Target, the ribosome-associated translation inhibitor RaiA from Flavobacteriia (possibly a single domain): MNVAVHSVHFKASNRLLAYVQSKVETVTKVSDRVNKATVFLRLDNNHMHENKIAEVCIYLPGREVVVKKEAKTFEKSVALAMEALHRIIKRNKGKYLSFKKR

Starting binder, a nanobody: QVKLEESGGGLVQAGRSLRLSCAASEHLSSFRAMGWFRQAPGKERESVAVIFTSGGSTSYADSVKGRFTISRDNAKKTLYLQMNSLKPEDTAVYYCAAFSRGSSGWDSWGQGTQVTVSS

Predicted structure:
């Protein structure tokens, strides 16, 4: 699976990039049909709130799924995004498997 | 094919302002983000400002924060860069770029417009 990570106007550490890569690749545990993912890592200018935004887009045959989560760290925002993506994929996988058996 | 066309570059004295425009051939909703990049002679191309389609949030390079403003007009399919308090260090070719839905990166680029700031 191809994962492209874009940190926007900040330099992500090698540790963070490796964490994001590893975490996004866990999508293969819930689907063998995801062929690529793209991630924006960016900062929200509102310093009164949790400001580390991860926007994760995964690509399935014929569609894309995008989740955006905000947290105090990028590790947490990515984890929250992947939890949401896993739920979406599992729900759609049940529908897809039923269609495919026809 | 997405086409992007920059305009508004030129020669300007330090401390003055310029506004760059970028006309897109498609609705701006076809992009996940749009941005302005620049390349000075002998340097690598660098990101200057990005606007994200979802929510319209913006991000700026530290070197331009407080001086430059990215904005868009969806009805005109146009991206803008307002450049205030220009410095000689801002001299570069400025490029409009778009990150299309379905892309892994910045996949559409304009031809560039020259900005020259004299002291």
């Amino acid at each position: 699976m191809n994962v492209a990570v874009h940190s926007v106007h900040f330099k992500a550490s090698n540790r963070l990039l490796a964490y994001v890569q590893s975490k996004v690749e866990t999508v293969t545990k819930v689907s063998d049909r995801v062929n690529k993912a793209t991630v924006f890592l960016r900062l929200d200018n509102n310093h009164m709130h949790e400001n580390k935004i991860a926007e994760v887009c995964i690509y399935l045959p014929g569609r894309e799924v995008v989740v955006k989560k905000e947290a105090k760290t990028f590790e947490k925002s990515v984890a929250l995004a992947m939890e949401a993506l896993h739920r979406i994929i599992k729900r759609n996988k049940g529908k897809y498997l039923s269609f495919k058996k026809r | 094919q997405v086409k992007l066309e920059e305009s508004g570059g030129g020669l300007v004295q330090a401390g003055r302002s310029l506004r760059l425009s970028c006309a897109a051939s498609e609705h701006l909703s076809s992009f996940r983000a749009m941005g302005w990049f620049r390349q000075a002679p002998g340097k690598e191309r660098e990101s200057v400002a990005v606007i994200f389609t979802s929510g319209g949030s913006t991000s700026y390079a530290d070197s331009v924060k407080g001086r430059f403003t990215i904005s868009r007009d969806n009805a005109k399919k146009t991206l803008y860069l307002q450049m205030n308090s220009l410095k000689p260090e801002d001299t570069a070719v400025y490029y409009c770029a778009a990150f299309s839905r379905g892309s892994s990166g910045w996949d559409s680029w304009g031809q560039g417009t020259q900005v020259t700031v004299s002291s």

The site lay mainly on the target's β-strands, including His6, Val8, Lys36, Thr38, Phe40, Arg42, Glu55, Cys57, Tyr59 and Glu64, with His9 in an adjoining loop. The nanobody met it with all three CDR loops and part of its framework. Residues are numbered sequentially along each chain, not by an antibody scheme. All structures and outcomes here were predicted computationally, and none was checked by experiment. Each trial was compared with the parent sequence, the best design up to that point.

## Trial 1: position 99

Tyrosine in place of Phe99, in CDR3, was predicted to leave the stability of the complex essentially unchanged. The ring still packed against target His6 and Phe40, and a hydrogen bond to His6 appeared. That bond may only have repaid the cost of taking a hydroxyl out of water. The parent sequence was retained.

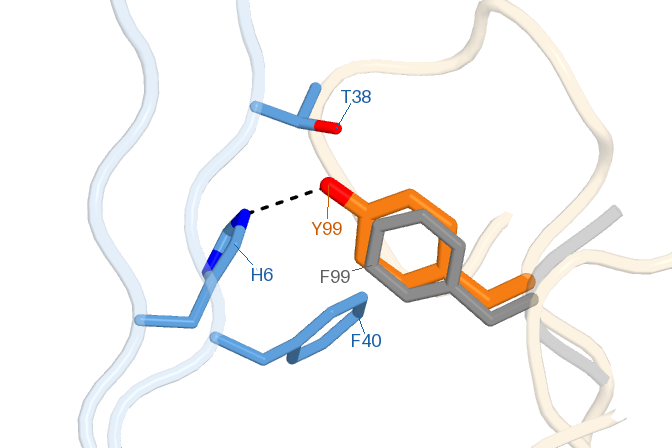
Tyrosine in place of Phe99 beside target His6, Thr38 and Phe40, with the old side chain gray, the new one orange and target residues blue. Dashes in these pictures mark polar contacts in a single prediction; the text goes by what most predictions agree on, which may be fewer bonds.

## Trial 2: position 102

Isoleucine in place of Gly102, in CDR3, was predicted to destabilize the complex severely. The glycine backbone had hydrogen-bonded to target Lys36, whereas the variant had no reliable binding geometry. A branched side chain may not fit here, or the loop may need a conformation that favors glycine.

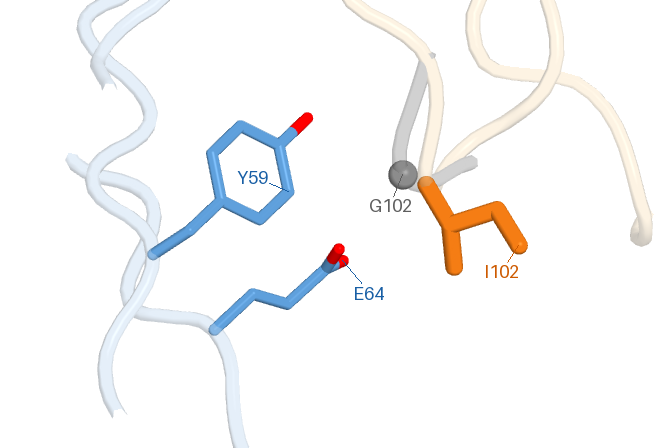
Isoleucine in place of Gly102, overlaid on the parent pose near target Tyr59 and Glu64.

## Trial 3: positions 101, 102 and 103

Tyrosine in place of Arg101, leucine in place of Gly102 and valine in place of Ser103 were together predicted to be strongly destabilizing. The original CDR3 residues had made a salt bridge to target Glu64 and backbone hydrogen bonds to Lys36 and Tyr59, respectively. The variant could not be placed with confidence. Losing the charge or the glycine could each account for this.

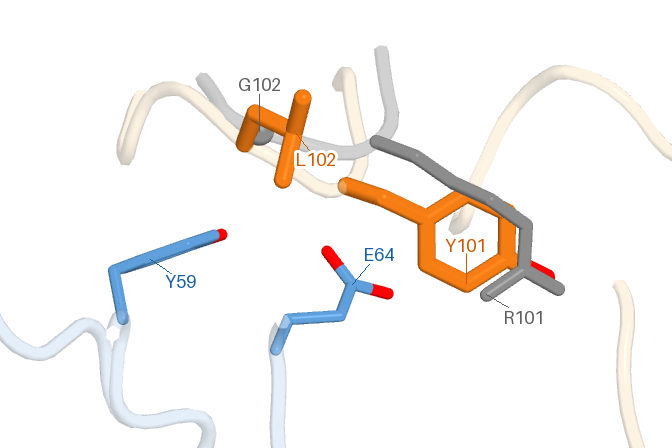
Tyrosine in place of Arg101 and leucine in place of Gly102, overlaid on the parent pose near target Tyr59 and Glu64.

## Trial 4: position 32

With phenylalanine in place of Arg32, in CDR1, a large destabilization was predicted. Arginine had packed against target Phe40 and Cys57, hydrogen-bonded to Thr38 and formed a salt bridge with Glu55. No dependable pose emerged, probably because a phenyl ring can supply packing but neither polar interaction.

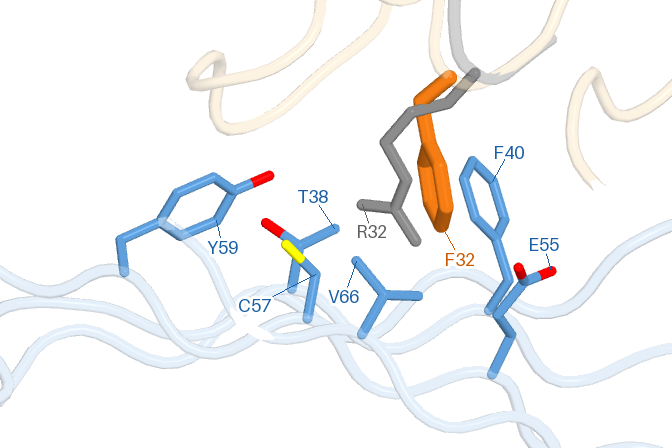
Phenylalanine in place of Arg32 among target Thr38, Phe40, Glu55, Cys57, Tyr59 and Val66.

## Trial 5: positions 32, 57 and 103

Asparagine in place of Arg32, tyrosine in place of Ser57 and proline in place of Ser103 were predicted to destabilize the complex greatly. The binding mode became uncertain. Asparagine lacks the reach and charge that had linked Arg32 to target Glu55. Ser57, in CDR2, had hydrogen-bonded to target Arg42, and proline would constrain the backbone that had bonded to target Tyr59. These effects could not be separated.

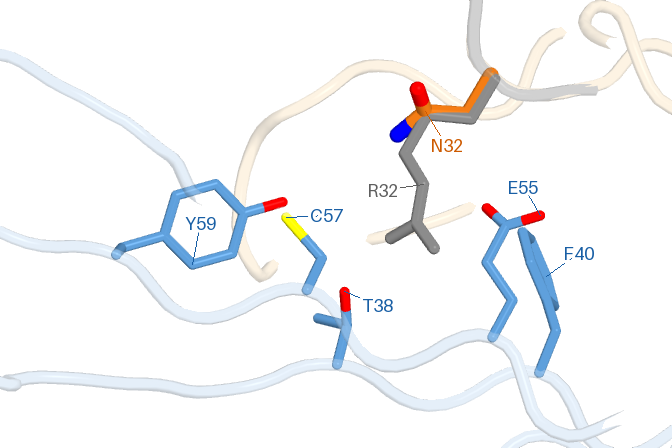
Asparagine in place of Arg32, overlaid on the parent pose near target Phe40, Glu55 and Cys57.

## Trial 6: positions 52, 101 and 104

Combining tryptophan in place of Phe52, histidine in place of Arg101 and tyrosine in place of Ser104 was predicted to cause a marked loss of stability. Phe52, in CDR2, had rested on target Phe40 and Arg42, and the Ser104 backbone had bonded to target His6. The model found no convincing arrangement. Larger rings may have crowded the interface, and mostly neutral histidine is a poor substitute in the salt bridge to target Glu64.

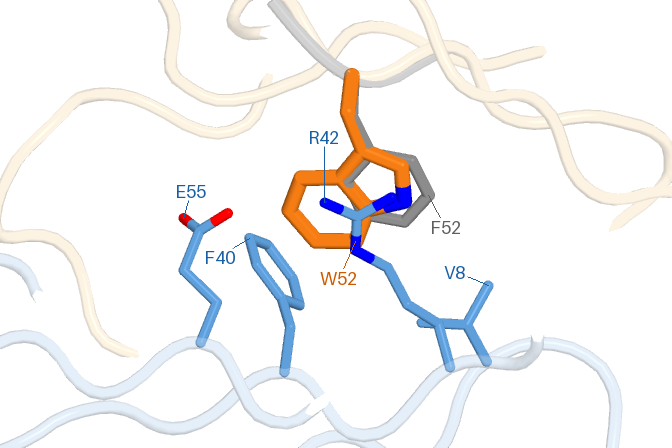
Tryptophan in place of Phe52, overlaid on the parent pose near target Val8, Phe40 and Arg42.

## Trial 7: positions 32, 59 and 103

Aspartate in place of Arg32, aspartate in place of Ser59 and arginine in place of Ser103 were predicted to destabilize the complex heavily. No credible pose remained. A negative charge at binder position 32 would be expected to repel target Glu55. The other replacements may also have contributed, by disturbing hydrogen bonds to target His9 and Tyr59.

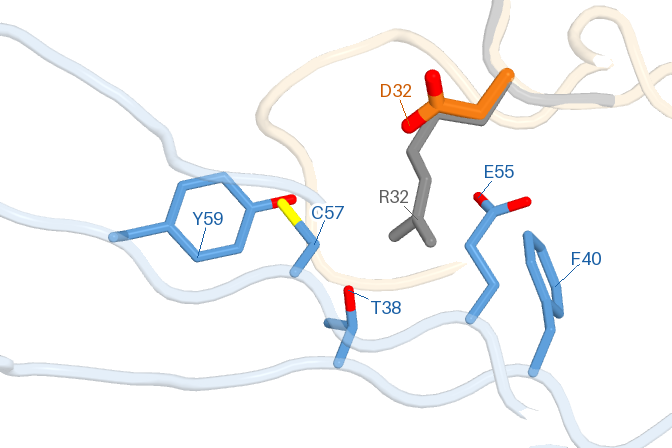
Aspartate in place of Arg32, overlaid on the parent pose near target Thr38, Phe40 and Glu55.

## Trial 8: positions 99 and 105

Tyrosine in place of Phe99 with threonine in place of Gly105, both in CDR3, was predicted to stabilize the complex. Tyr99 hydrogen-bonded to target His6 and packed against His6, Phe40 and now Thr38. Since tyrosine alone had been neutral, the threonine appeared to matter, by itself or in combination. Its contacts did not explain why, as it only grazed target His6, like the glycine before it. This variant became the parent sequence.

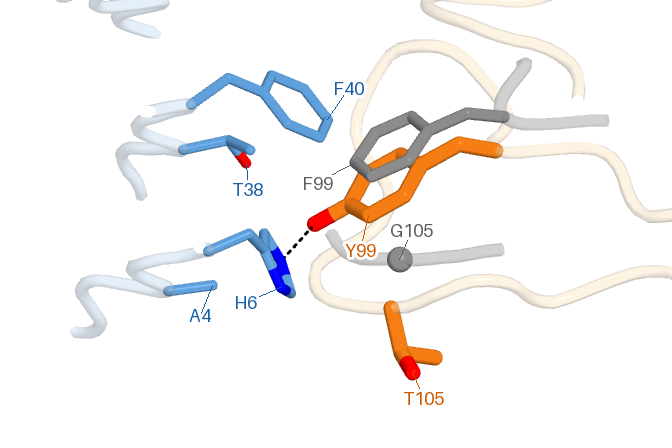
Tyrosine in place of Phe99 and threonine in place of Gly105 near target Ala4, His6, Thr38 and Phe40.

## Trial 9: position 104

Isoleucine in place of Ser104 was predicted to make the complex more stable. The backbone hydrogen bond to target His6 persisted, while the new side chain packed against Ala4 and Lys36. Binder Tyr99 also gained a hydrogen bond to target Thr38. Isoleucine probably covered nonpolar surface that serine could not reach, and its branched shape suits an extended backbone. The replacement was carried forward.

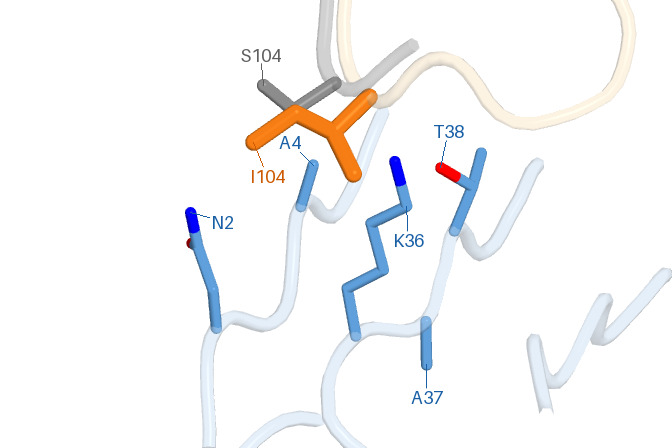
Isoleucine in place of Ser104 near target Asn2, Ala4, Lys36, Ala37 and Thr38.

## Trial 10: positions 53, 57 and 103

For isoleucine in place of Thr53, alanine in place of Ser57 and asparagine in place of Ser103, the prediction was a stabilized complex. Position 53, in CDR2, had no persistent target contact before or after. Ala57 lost the hydrogen bond to target Arg42. The Ser103 backbone had by now been bonding to target Thr38, whereas Asn103 only brushed Lys36, Thr38 and Tyr59.

These local changes did not explain the gain. Binder Ile104, however, extended its packing to target Asn2 and Thr38, suggesting that CDR3 had settled more closely. No single replacement could be credited, and all three entered the parent sequence.

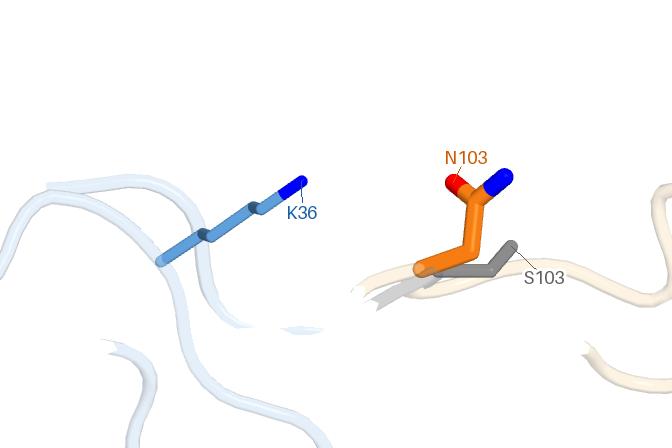
Asparagine in place of Ser103 beside target Lys36.

## Trial 11: positions 52, 101 and 102

Alanine in place of Phe52, histidine in place of Arg101 and lysine in place of Gly102 were predicted to destabilize the complex sharply. The binder's placement was unresolved. The variant lacked the ring that had covered target Phe40 and Arg42, the arginine paired with Glu64 and the glycine bonded to Lys36. Any of these losses might have sufficed.

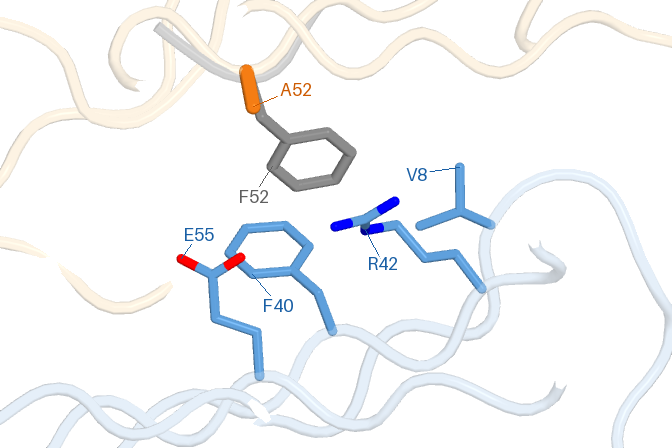
Alanine in place of Phe52, overlaid on the parent pose near target Val8, Phe40 and Arg42.

## Trial 12: position 32

Phenylalanine in place of Arg32, now in the updated parent sequence, was again predicted to be strongly destabilizing. Here arginine had packed against target Phe40 and Cys57, with its salt bridge going to Glu64. Phenylalanine gave up these contacts and lay against target Val66, while binder Ile104 lost its packing on target Thr38. As in the earlier trials at this position, a long, positive side chain seemed to suit the nearby glutamates.

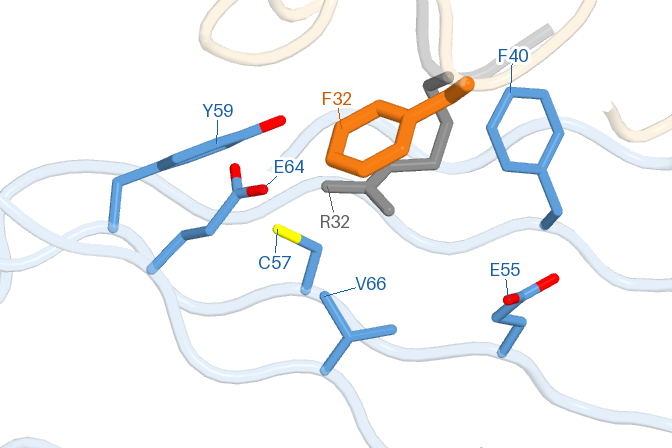
Phenylalanine in place of Arg32 among target Phe40, Glu55, Cys57, Glu64 and Val66.

## Trial 13: position 50

A large drop in stability was predicted for threonine in place of Val50, in CDR2. Valine had packed against target Val8 and His9, and threonine exchanged that packing for a hydrogen bond to His9. Because the two side chains are similar in shape, the result suggested that nonpolar contact was worth more here than an added polar bond.

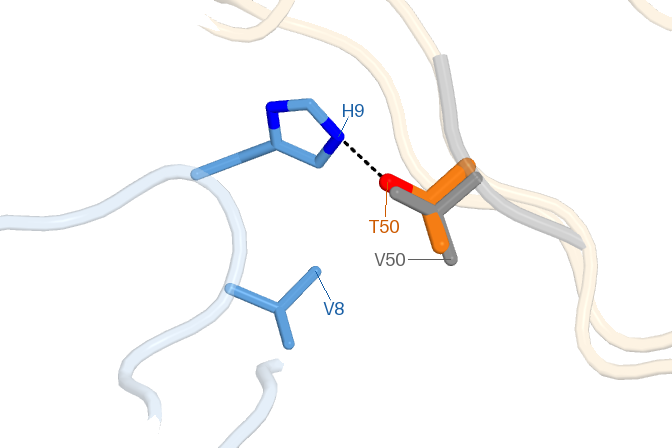
Threonine in place of Val50 beside target Val8 and His9.

## Trial 14: positions 57, 59 and 102

Arginine in place of Ala57, glycine in place of Ser59 and asparagine in place of Gly102 were predicted to destabilize the complex substantially. No pose was well supported. The new arginine would sit near target Arg42, a like charge, and glycine lacks the serine hydroxyl that probably bonded to target His9. The change at binder position 102, next to target Lys36, was an equally plausible cause.

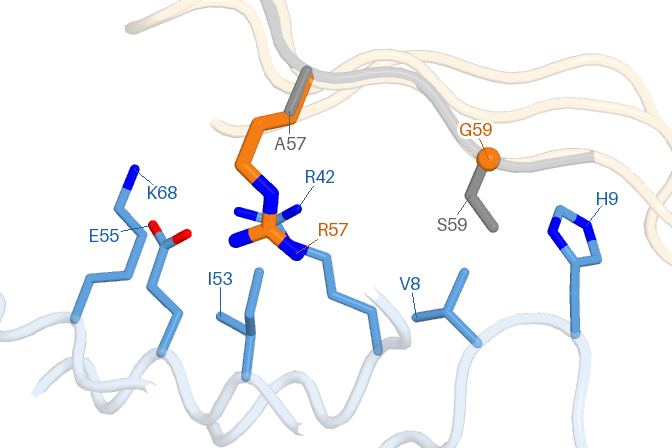
Arginine in place of Ala57 and glycine in place of Ser59, overlaid on the parent pose near target Val8, His9 and Arg42.

## Trial 15: positions 102 and 104

Proline in place of Gly102 with leucine in place of Ile104 was predicted to destabilize the complex severely. The interface could not be modelled reliably. Proline has a rigid backbone with no amide hydrogen, which could disrupt the bond to target Lys36. Whether leucine could reproduce isoleucine's packing on target Asn2, Ala4, Lys36 and Thr38 remained unknown.

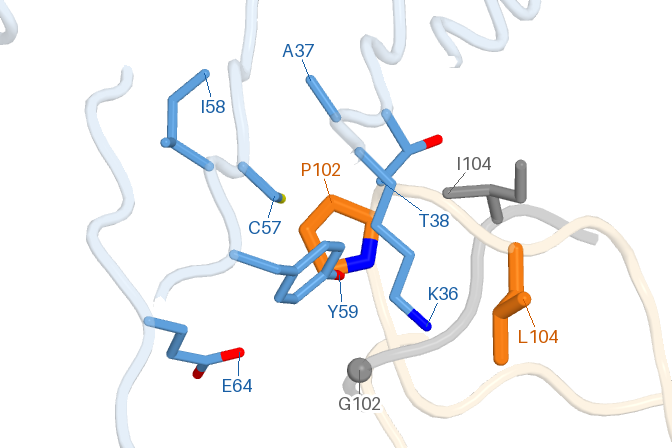
Proline in place of Gly102 and leucine in place of Ile104, overlaid on the parent pose near target Lys36, Thr38 and Tyr59.

## Trial 16: positions 99 and 102

Phenylalanine in place of Tyr99 and isoleucine in place of Gly102 were together predicted to be highly destabilizing. The variant had no well-defined pose. It lacked the hydroxyl that had bonded to target His6 and Thr38, but the isoleucine was the likelier cause, having produced a similar outcome alone in trial 2.

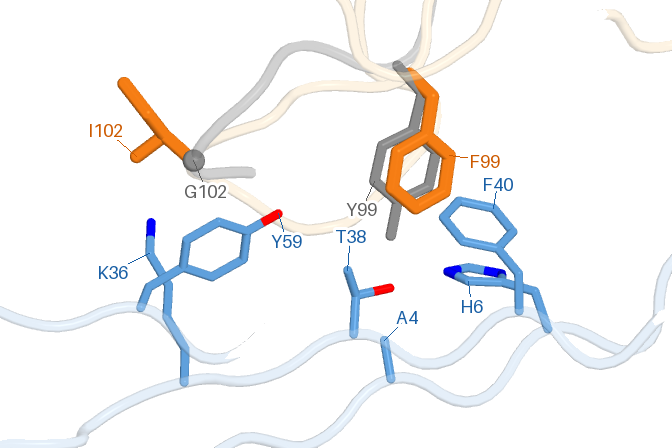
Phenylalanine in place of Tyr99 and isoleucine in place of Gly102, overlaid on the parent pose near target His6, Lys36, Thr38 and Phe40.

## Final design and target preferences

The best design came from trial 10 and carried Ile53, Ala57, Tyr99, Asn103, Ile104 and Thr105. It was predicted to form a far more stable complex than the starting nanobody, with a confidently modelled interface.

Final sequence: QVKLEESGGGLVQAGRSLRLSCAASEHLSSFRAMGWFRQAPGKERESVAVIFISGGATSYADSVKGRFTISRDNAKKTLYLQMNSLKPEDTAVYYCAAYSRGNITWDSWGQGTQVTVSS

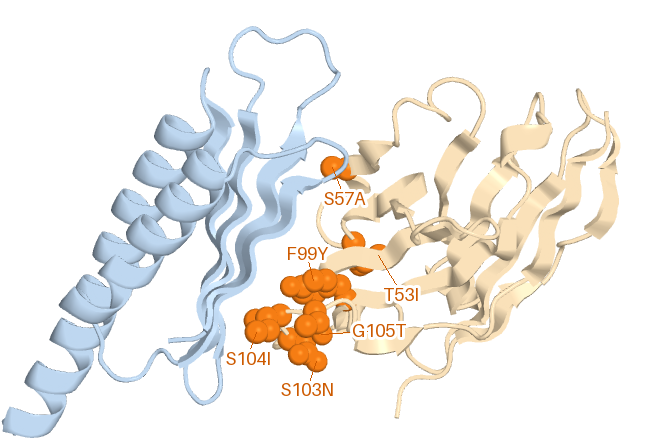
The whole final complex, with the target pale blue, the binder pale orange and side chains that differ from the start as orange spheres.

The predictions favored a binder that covers the target's strands with nonpolar side chains and meets its glutamates with positive charge. Single replacements supported arginine at binder position 32, across target Phe40 and Cys57, and nonpolar valine at 50, against target Val8 and His9. They also supported glycine at 102, bonded to target Lys36, and isoleucine at 104, over target Ala4 and its neighbors.

Tyr99 sat on target His6, Thr38 and Phe40, and was favored when paired with Thr105. Binder Phe52 on target Phe40 and Arg42, Arg101 opposite target Glu64, and hydrogen bonds from binder Ser47, Ser59 and the Tyr60 backbone to target His9 completed the interface, though none was tested in isolation.

The predictions argued against removing the charge at position 32, making position 50 polar or adding a side chain at 102, although only isoleucine was tried there alone. Extra hydrogen bonds were not in themselves a reliable route to greater predicted stability.